Biochemist: The target is a hemerythrin from Chitinophagaceae: MKRSPALVPLSKDHHHGLLQCWKIRYGLSHHIPLERISAYVLFSFDNELEDHFQLEEHFVFTLLPDDHPMRVRAVRQHATLRSIVERLQHARLDGNLLHGFADELDDHIRFEEREMFPYIEKISTEEALSELEKRIDAGWRQPVAQWEDEFWLNKGGL

The starting minibinder is: RKLTKLEKEYVLVYLTEGDPDFDYIFGFTEDDFKQALEFAKENFDVKYDKDKGTYELSPKEKQ

Computed backbone of the complex, before any changes:
């Protein structure tokens, strides 16, 4: 399926998000200290995912009625992910919390890519998609902050 | 062309999960996979898992 130009920037974010899920799971399965993985999740959320969620909530989800099942699900998943981030900041770290983040993020991204975005593309006029493209392009910014602790590459680290 | 570091990392997901959902963005040629597999072998022990039909990436043995 071809992605509408309006949604391409968000789909690029989604591919990066799935890679982030992979890195979290890799770290957990190879016993990287939880503090390093948690720091990565918090960094990724603050510098990429929250902004991505904001664009979706302001410009994409609003193309569906408030009570549409897909919108309700997407909003709930964003809230769940934000709740996990809050717990990572204030609670004792545990691997289940980090697994839960990766699983919820993975499920959420695949839901948007496989179900919600195709539905929006199907029901939207060319004019609506063109207007959406302008709004996404105006608000979308490539993250400039760089993550330094590449724990998945095993570079002589700690 | 040369792949970016990020594009090489995307191959890690493909090698281990075999996920076709990434095909929207990847128009990888044979040369692109060659570059990415070299990156994987530089950073991981790479084994093919016959039962899954995918690769397993693990930390390189300690020196």

How does it sit?

Structural biologist: Every structure and effect here is a computed prediction, not a measurement. The binder's first helix lies across target Leu19 and Trp22, with salt bridges to target Glu150, Lys23 and Arg110. The following loop covers target His15, while binder Phe39, Asn43 and Phe44 gather around target Leu153.

Biochemist: Assume Lys5Thr+Thr16Leu+Ile25Val+Ser58Thr is introduced. Is binding predicted to drop?

Structural biologist: Yes, it is predicted to drop. In the first helix, Thr5 loses the salt bridge to target Glu150, and Leu16 touches target Trp22 without threonine's hydrogen bond. Val25 leaves target His15, and strand position 58 stays peripheral. No single mutation can be blamed, and the starting design remains the current lead.

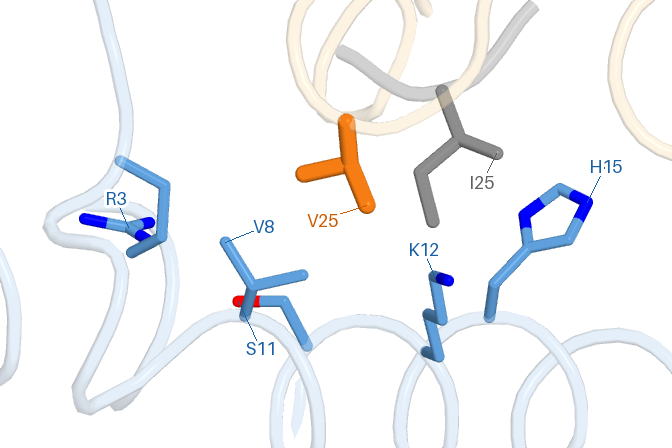
Ile25Val near target Lys12 and His15, with the old side chain gray, the new one orange and target residues blue. Dashes in these pictures mark polar contacts in a single prediction; the text follows the consensus of the predictions, so the two can differ.

Biochemist: Is predicted binding gained or reduced with Phe44Tyr?

Structural biologist: Neither; it's about unchanged. The loop's ring still rests against target Trp22, Tyr26, Trp152 and Leu153, and gains a hydrogen bond to the Trp152 backbone. Binder Val13 and Thr16 lose their Trp22 contacts, perhaps offsetting that. The mutation is not kept.

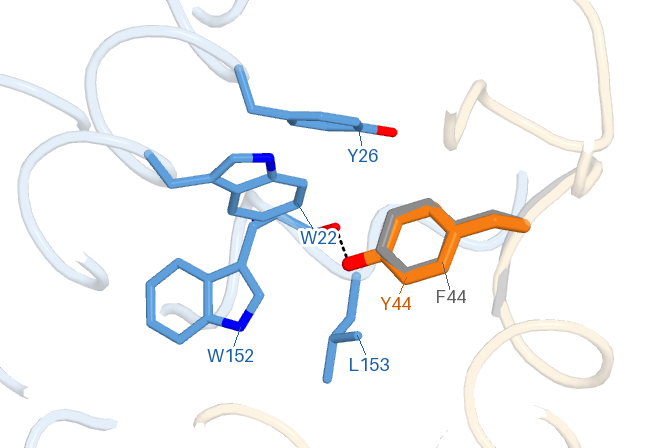
Phe44Tyr among target Trp22, Tyr26, Trp152 and Leu153.

Biochemist: Does Pro59Thr sacrifice predicted binding strength?

Structural biologist: Yes, the prediction is weaker. Proline, in the binder's tail, sits against target Tyr26 and His30, whereas threonine only grazes them. The rigid ring probably fits those aromatic side chains better.

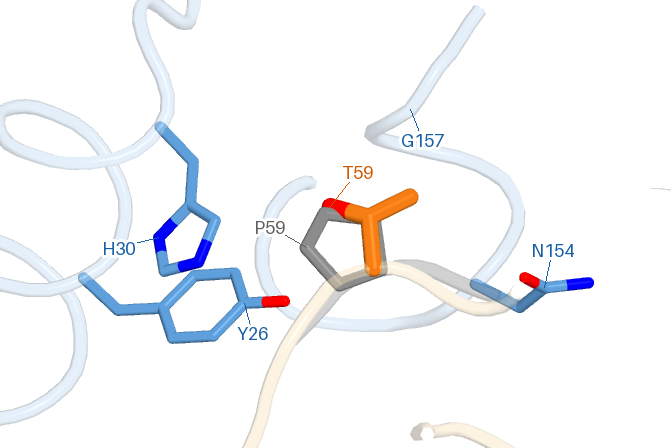
Pro59Thr near target Tyr26, His30 and Asn154.

Biochemist: Would you label Tyr10Lys+Val13Ile+Phe22Glu+Ser58Thr a gain, a loss or neutral for binding?

Structural biologist: A large predicted loss. Lys10 touches target His15 instead of His16 and Leu19, and Glu22 gives up the loop's hold on target His15 and Leu18. Ile13 adds Leu18, while Thr58 changes little. Replacing two aromatic rings with charges plausibly costs nonpolar contact, though neither change is isolated.

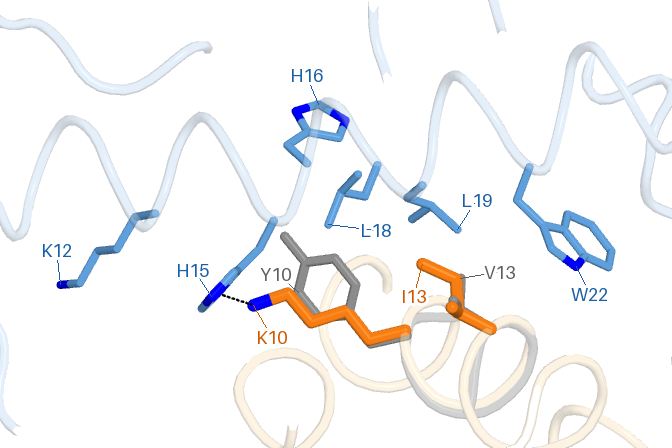
Tyr10Lys and Val13Ile near target His15, His16, Leu18, Leu19 and Trp22.

Biochemist: Suppose Phe39Leu is present. Would this be a poorer binder?

Structural biologist: Yes, a far poorer one by prediction. Phe39, on the second helix, touches target Leu153, and with leucine the complex has no reliable placement. One contact hardly explains that; the ring may also support the binder's fold.

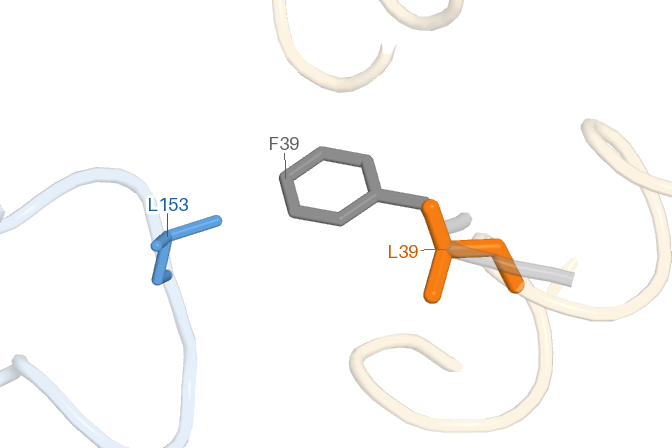
Phe39Leu beside target Leu153.

Biochemist: Assume Val13Trp goes in. Is binding predicted to drop?

Structural biologist: Yes, sharply. Valine sits against target Leu19 and Trp22; tryptophan keeps both and adds Leu18. The contacts don't explain the loss, but such a bulky ring may keep the first helix from seating well.

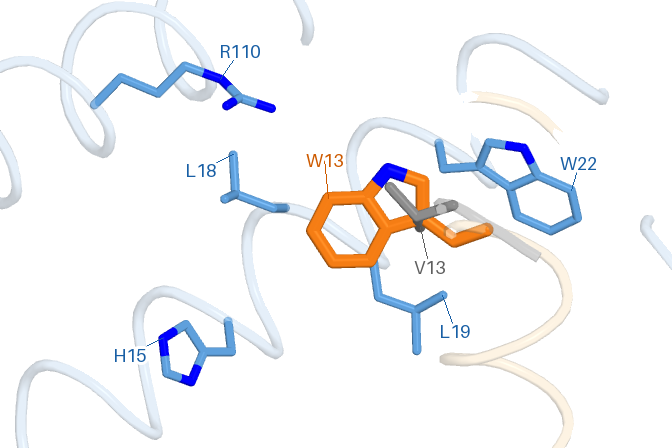
Val13Trp near target Leu18, Leu19 and Trp22.

Biochemist: Is binding gained or reduced with Thr16Ile?

Structural biologist: Neither; the prediction barely moves. Isoleucine replaces the hydrogen bond to target Trp22 with nonpolar contact, so that bond seems dispensable. The current lead keeps threonine.

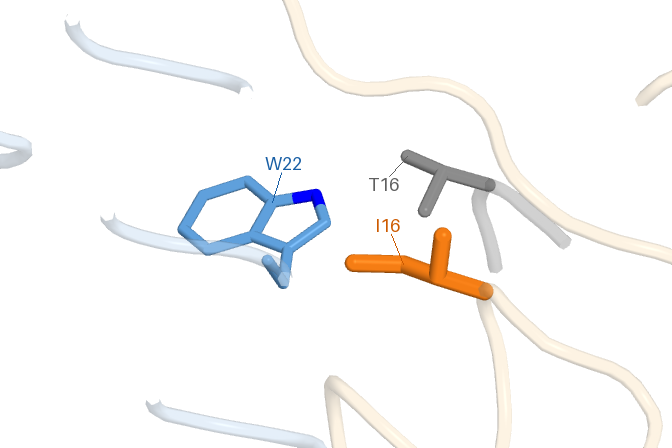
Thr16Ile beside target Trp22.

Biochemist: Does Glu9Asp sacrifice binding strength?

Structural biologist: Yes, heavily, in the prediction. From the first helix, Glu9 lies against target Leu19, pairs with Lys23 and hydrogen-bonds to Trp152. With aspartate, no dependable binding position emerges. The charge is the same, so being one carbon shorter probably puts those partners out of reach.

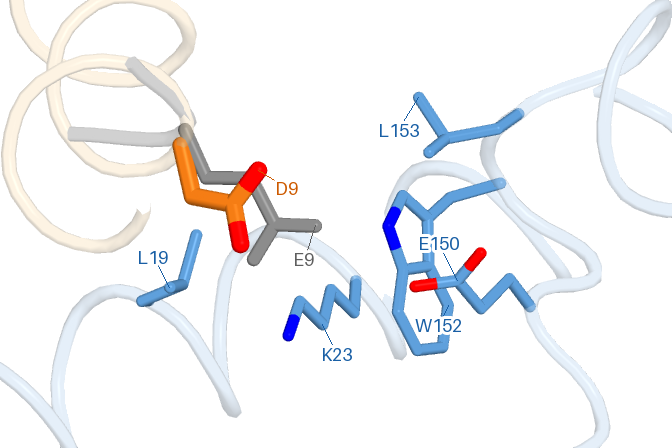
Glu9Asp near target Leu19, Lys23 and Trp152.

Biochemist: Gain, loss or neutral for Lys5Ile?

Structural biologist: A predicted loss. Lysine pairs with target Glu150, while isoleucine makes no lasting contact. The salt bridge apparently outweighs any repulsion from nearby target Lys155.

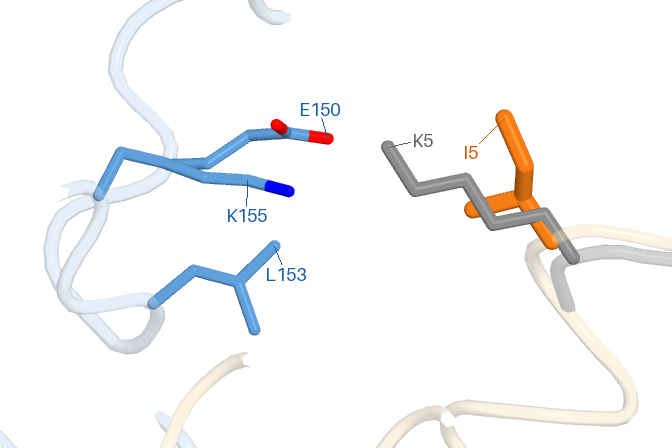
Lys5Ile near target Glu150 and Lys155.

Biochemist: Suppose Ile25Val is present alone. Would this be a poorer binder?

Structural biologist: No, it is predicted to be a better one. Valine keeps target Lys12 and releases His15. Binder Tyr14 now meets His15, and Phe22 reaches target His14 and Glu113, although Phe39 leaves target Leu153. The smaller side chain may let the loop settle more favorably. This variant becomes the current lead.

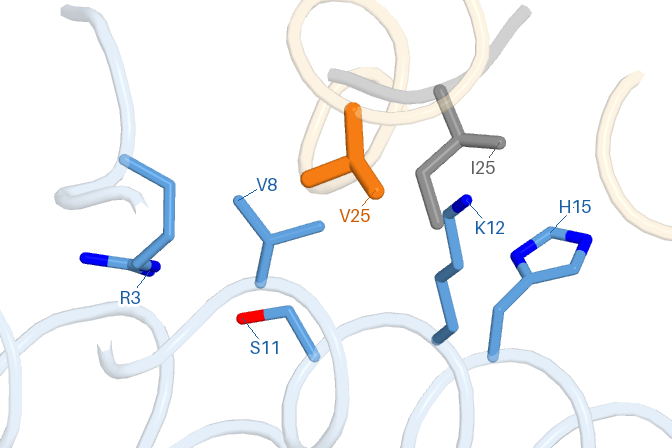
Ile25Val near target Lys12 and His15.

Biochemist: Assume Asp21Glu is added to that. Is binding predicted to drop?

Structural biologist: Yes, a drop is predicted. Both acids pair with target Arg110 and Arg114, and Glu21 adds a backbone hydrogen bond with target His15. However, binder Tyr14 and Phe22 lose their new contacts, so the extra length may displace the loop.

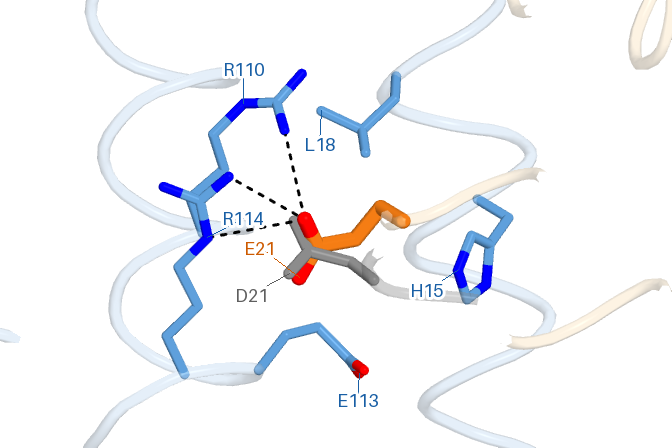
Asp21Glu near target His15, Arg110 and Arg114.

Biochemist: Is binding gained or reduced with Phe26Leu+Ala36Gly+Phe44Tyr+Glu56Thr?

Structural biologist: Gained, by a large predicted margin. Leu26 keeps target His15 but releases Lys12, and Tyr44 leaves target Trp22 while hydrogen-bonding to the Trp152 backbone. Helix position 36 and strand position 56 have no stable target contact before or after.

The loop's contacts shift too. Binder Asp19 and Asp21 lose their salt bridges to target Arg110, Pro20 gains a backbone hydrogen bond with target Arg114, and Phe22 adds target Ile109 and Arg110. Phe44Tyr alone was neutral earlier, and no mutation can take sole credit. All four join Val25 in the current lead.

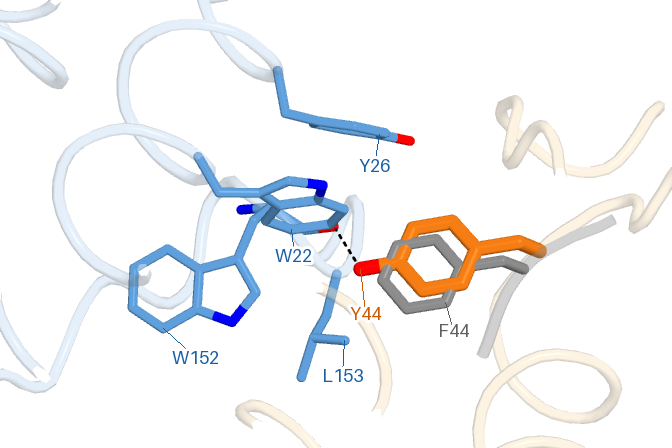
Phe44Tyr near target Tyr26, Trp152 and Leu153.

Biochemist: Does Glu9Ile sacrifice binding strength?

Structural biologist: Yes, the predicted loss is severe, and the binder's placement becomes uncertain. Isoleucine can supply neither the salt bridge to target Lys23 nor the hydrogen bond to Trp152. Together with the aspartate result, this suggests the site needs both charge and reach.

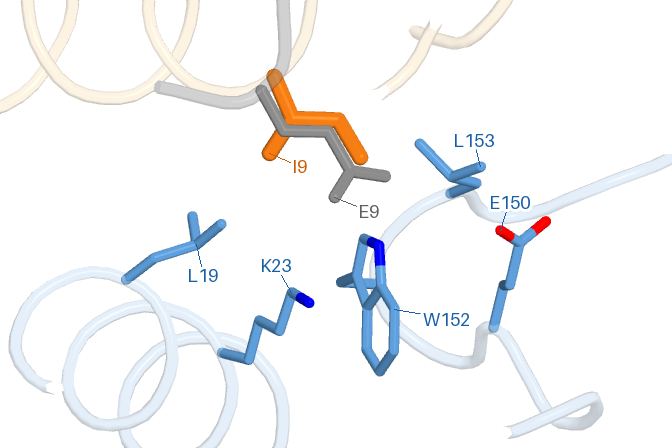
Glu9Ile near target Leu19, Lys23 and Trp152.

Biochemist: How would you label Leu26Val: gain, loss or neutral?

Structural biologist: Loss, as modelled. Leucine touches target His15, whereas valine seems too short to reach it. Binder Tyr24 also loses its backbone hydrogen bond with His15, suggesting that position 26 helps seat the loop.

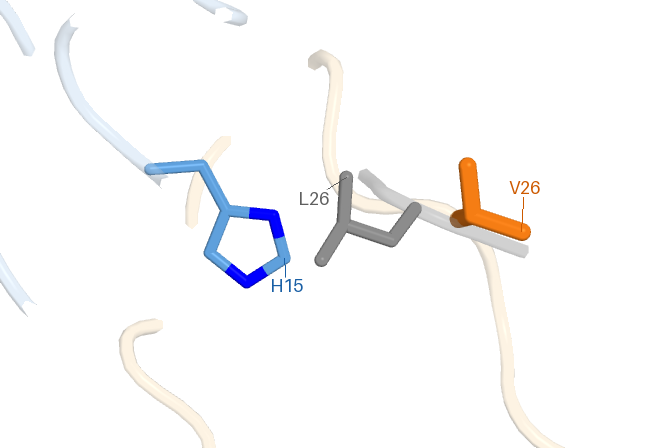
Leu26Val beside target His15.

Biochemist: Suppose Asp23Gly is present. Would this be a poorer binder?

Structural biologist: Yes, it is expected to be poorer. Asp23 touches target Met1 and forms a salt bridge with Arg3. Glycine does neither, and its flexibility may loosen the loop, where neighboring Phe22 and Tyr24 also lose contacts.

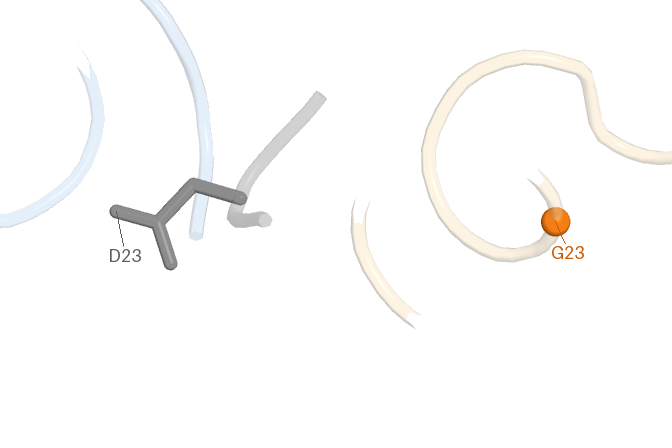
Asp23Gly, with the old binder laid onto the new pose and no target residue close enough to draw.

Biochemist: Assume Tyr24Pro is introduced. Is binding predicted to drop?

Structural biologist: Yes, steeply. In the current lead, Tyr24 nestles among target Arg3, Val8, Ser11, Lys12 and His15, with a backbone hydrogen bond to His15. Proline keeps none of this. It lacks both the broad aromatic ring and a backbone NH, and may also bend the loop away.

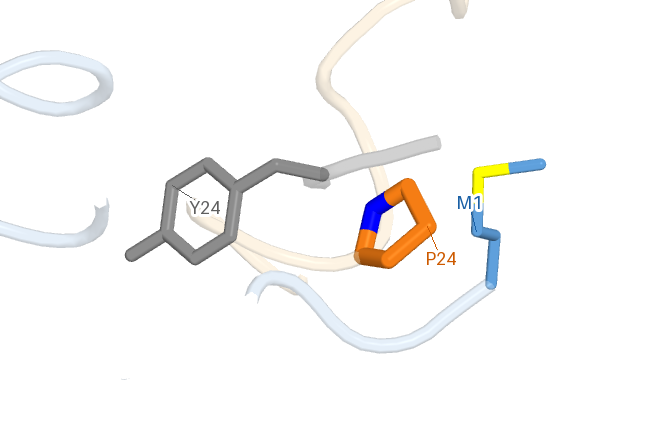
Tyr24Pro near target Met1, with the old binder laid onto the new pose.

Biochemist: Is binding gained or reduced with Tyr24Glu+Val25Ile+Leu26Phe+Tyr44Phe?

Structural biologist: Greatly reduced, in the prediction. Glu24 loses the tyrosine's contacts, although Ile25 moves onto target Val8, Ser11 and Lys12. Phe26 regains target Lys12, and Phe44 regains target Trp22 but loses the hydrogen bond. Losing Tyr24 is a plausible cause, but the three reversions may contribute.

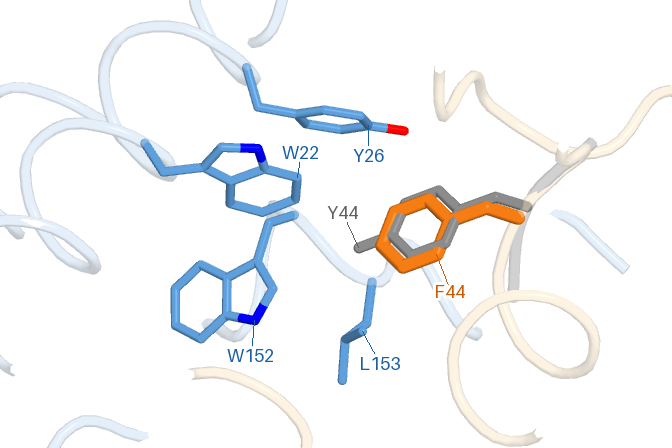
Tyr44Phe among target Trp22, Tyr26, Trp152 and Leu153.

Biochemist: Does Leu26Ile+Asn43Asp+Tyr44Phe+Pro59Thr sacrifice binding strength?

Structural biologist: Yes, a great deal is predicted to go. The original residues touch target His15, Leu153, Trp152 and His30, among others, but the variant has no trustworthy pose from which to read new contacts. Pro59Thr was unfavorable alone earlier, though its share here is unknown.

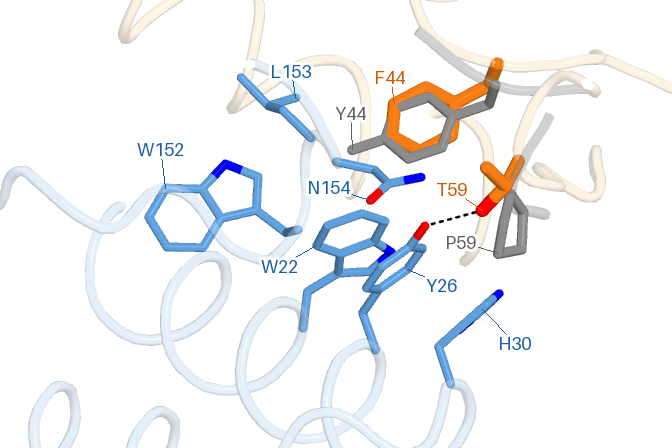
Tyr44Phe and Pro59Thr near target Tyr26, His30, Trp152 and Leu153.

Biochemist: Gain, loss or neutral for Tyr24Lys+Leu26Phe+Leu57Val+Ser58Pro?

Structural biologist: A predicted loss. Lys24 makes no lasting contact, Phe26 keeps target His15, and Pro58 stays peripheral. On the strand, Val57 keeps target Trp22 and adds contact and a backbone hydrogen bond with target Tyr26. That may not make up for losing binder Tyr24, but the effects can't be separated.

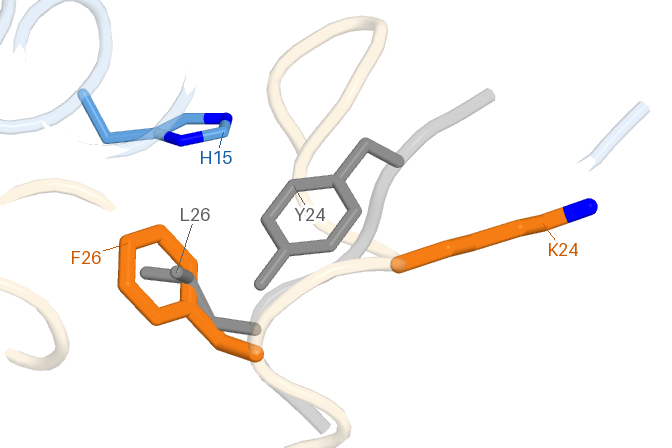
Tyr24Lys and Leu26Phe near target His15, with the old binder laid onto the new pose.

Biochemist: Which design comes out best overall?

Structural biologist: The one carrying Ile25Val+Phe26Leu+Ala36Gly+Phe44Tyr+Glu56Thr. It is predicted to bind far better than the start, with a confidently modelled interface: RKLTKLEKEYVLVYLTEGDPDFDYVLGFTEDDFKQGLEFAKENYDVKYDKDKGTYTLSPKEKQ

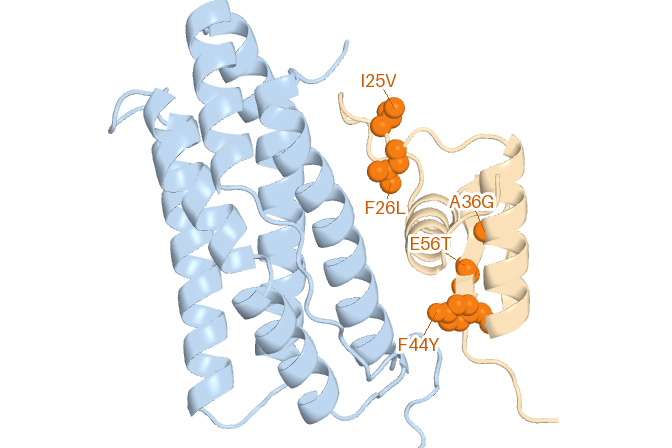
The whole final complex, with the target pale blue, the binder pale orange and side chains that differ from the start as orange spheres.

Biochemist: What does this target want from a binder?

Structural biologist: On the first helix, the predictions favor a full-length glutamate at position 9 for target Lys23 and Trp152, lysine at 5 for target Glu150, and compact valine at 13 against target Leu19 and Trp22. Position 16 accepts threonine or isoleucine.

In the loop, they favor aspartate at 23 for target Arg3, tyrosine at 24 beside target Lys12 and His15, valine at 25, and leucine over valine at 26. Tyr10 and Phe22 also appear worth keeping, though they change only in combination. Further along, the predictions favor Phe39 and an aromatic ring at 44 around target Leu153, with Pro59 against target His30.

They argue against shortening or neutralizing Glu9, crowding position 13, lengthening Asp21, shrinking Phe39, and putting glycine at 23 or proline at 24. An extra contact is no guarantee of better predicted binding, especially when neighboring residues lose theirs.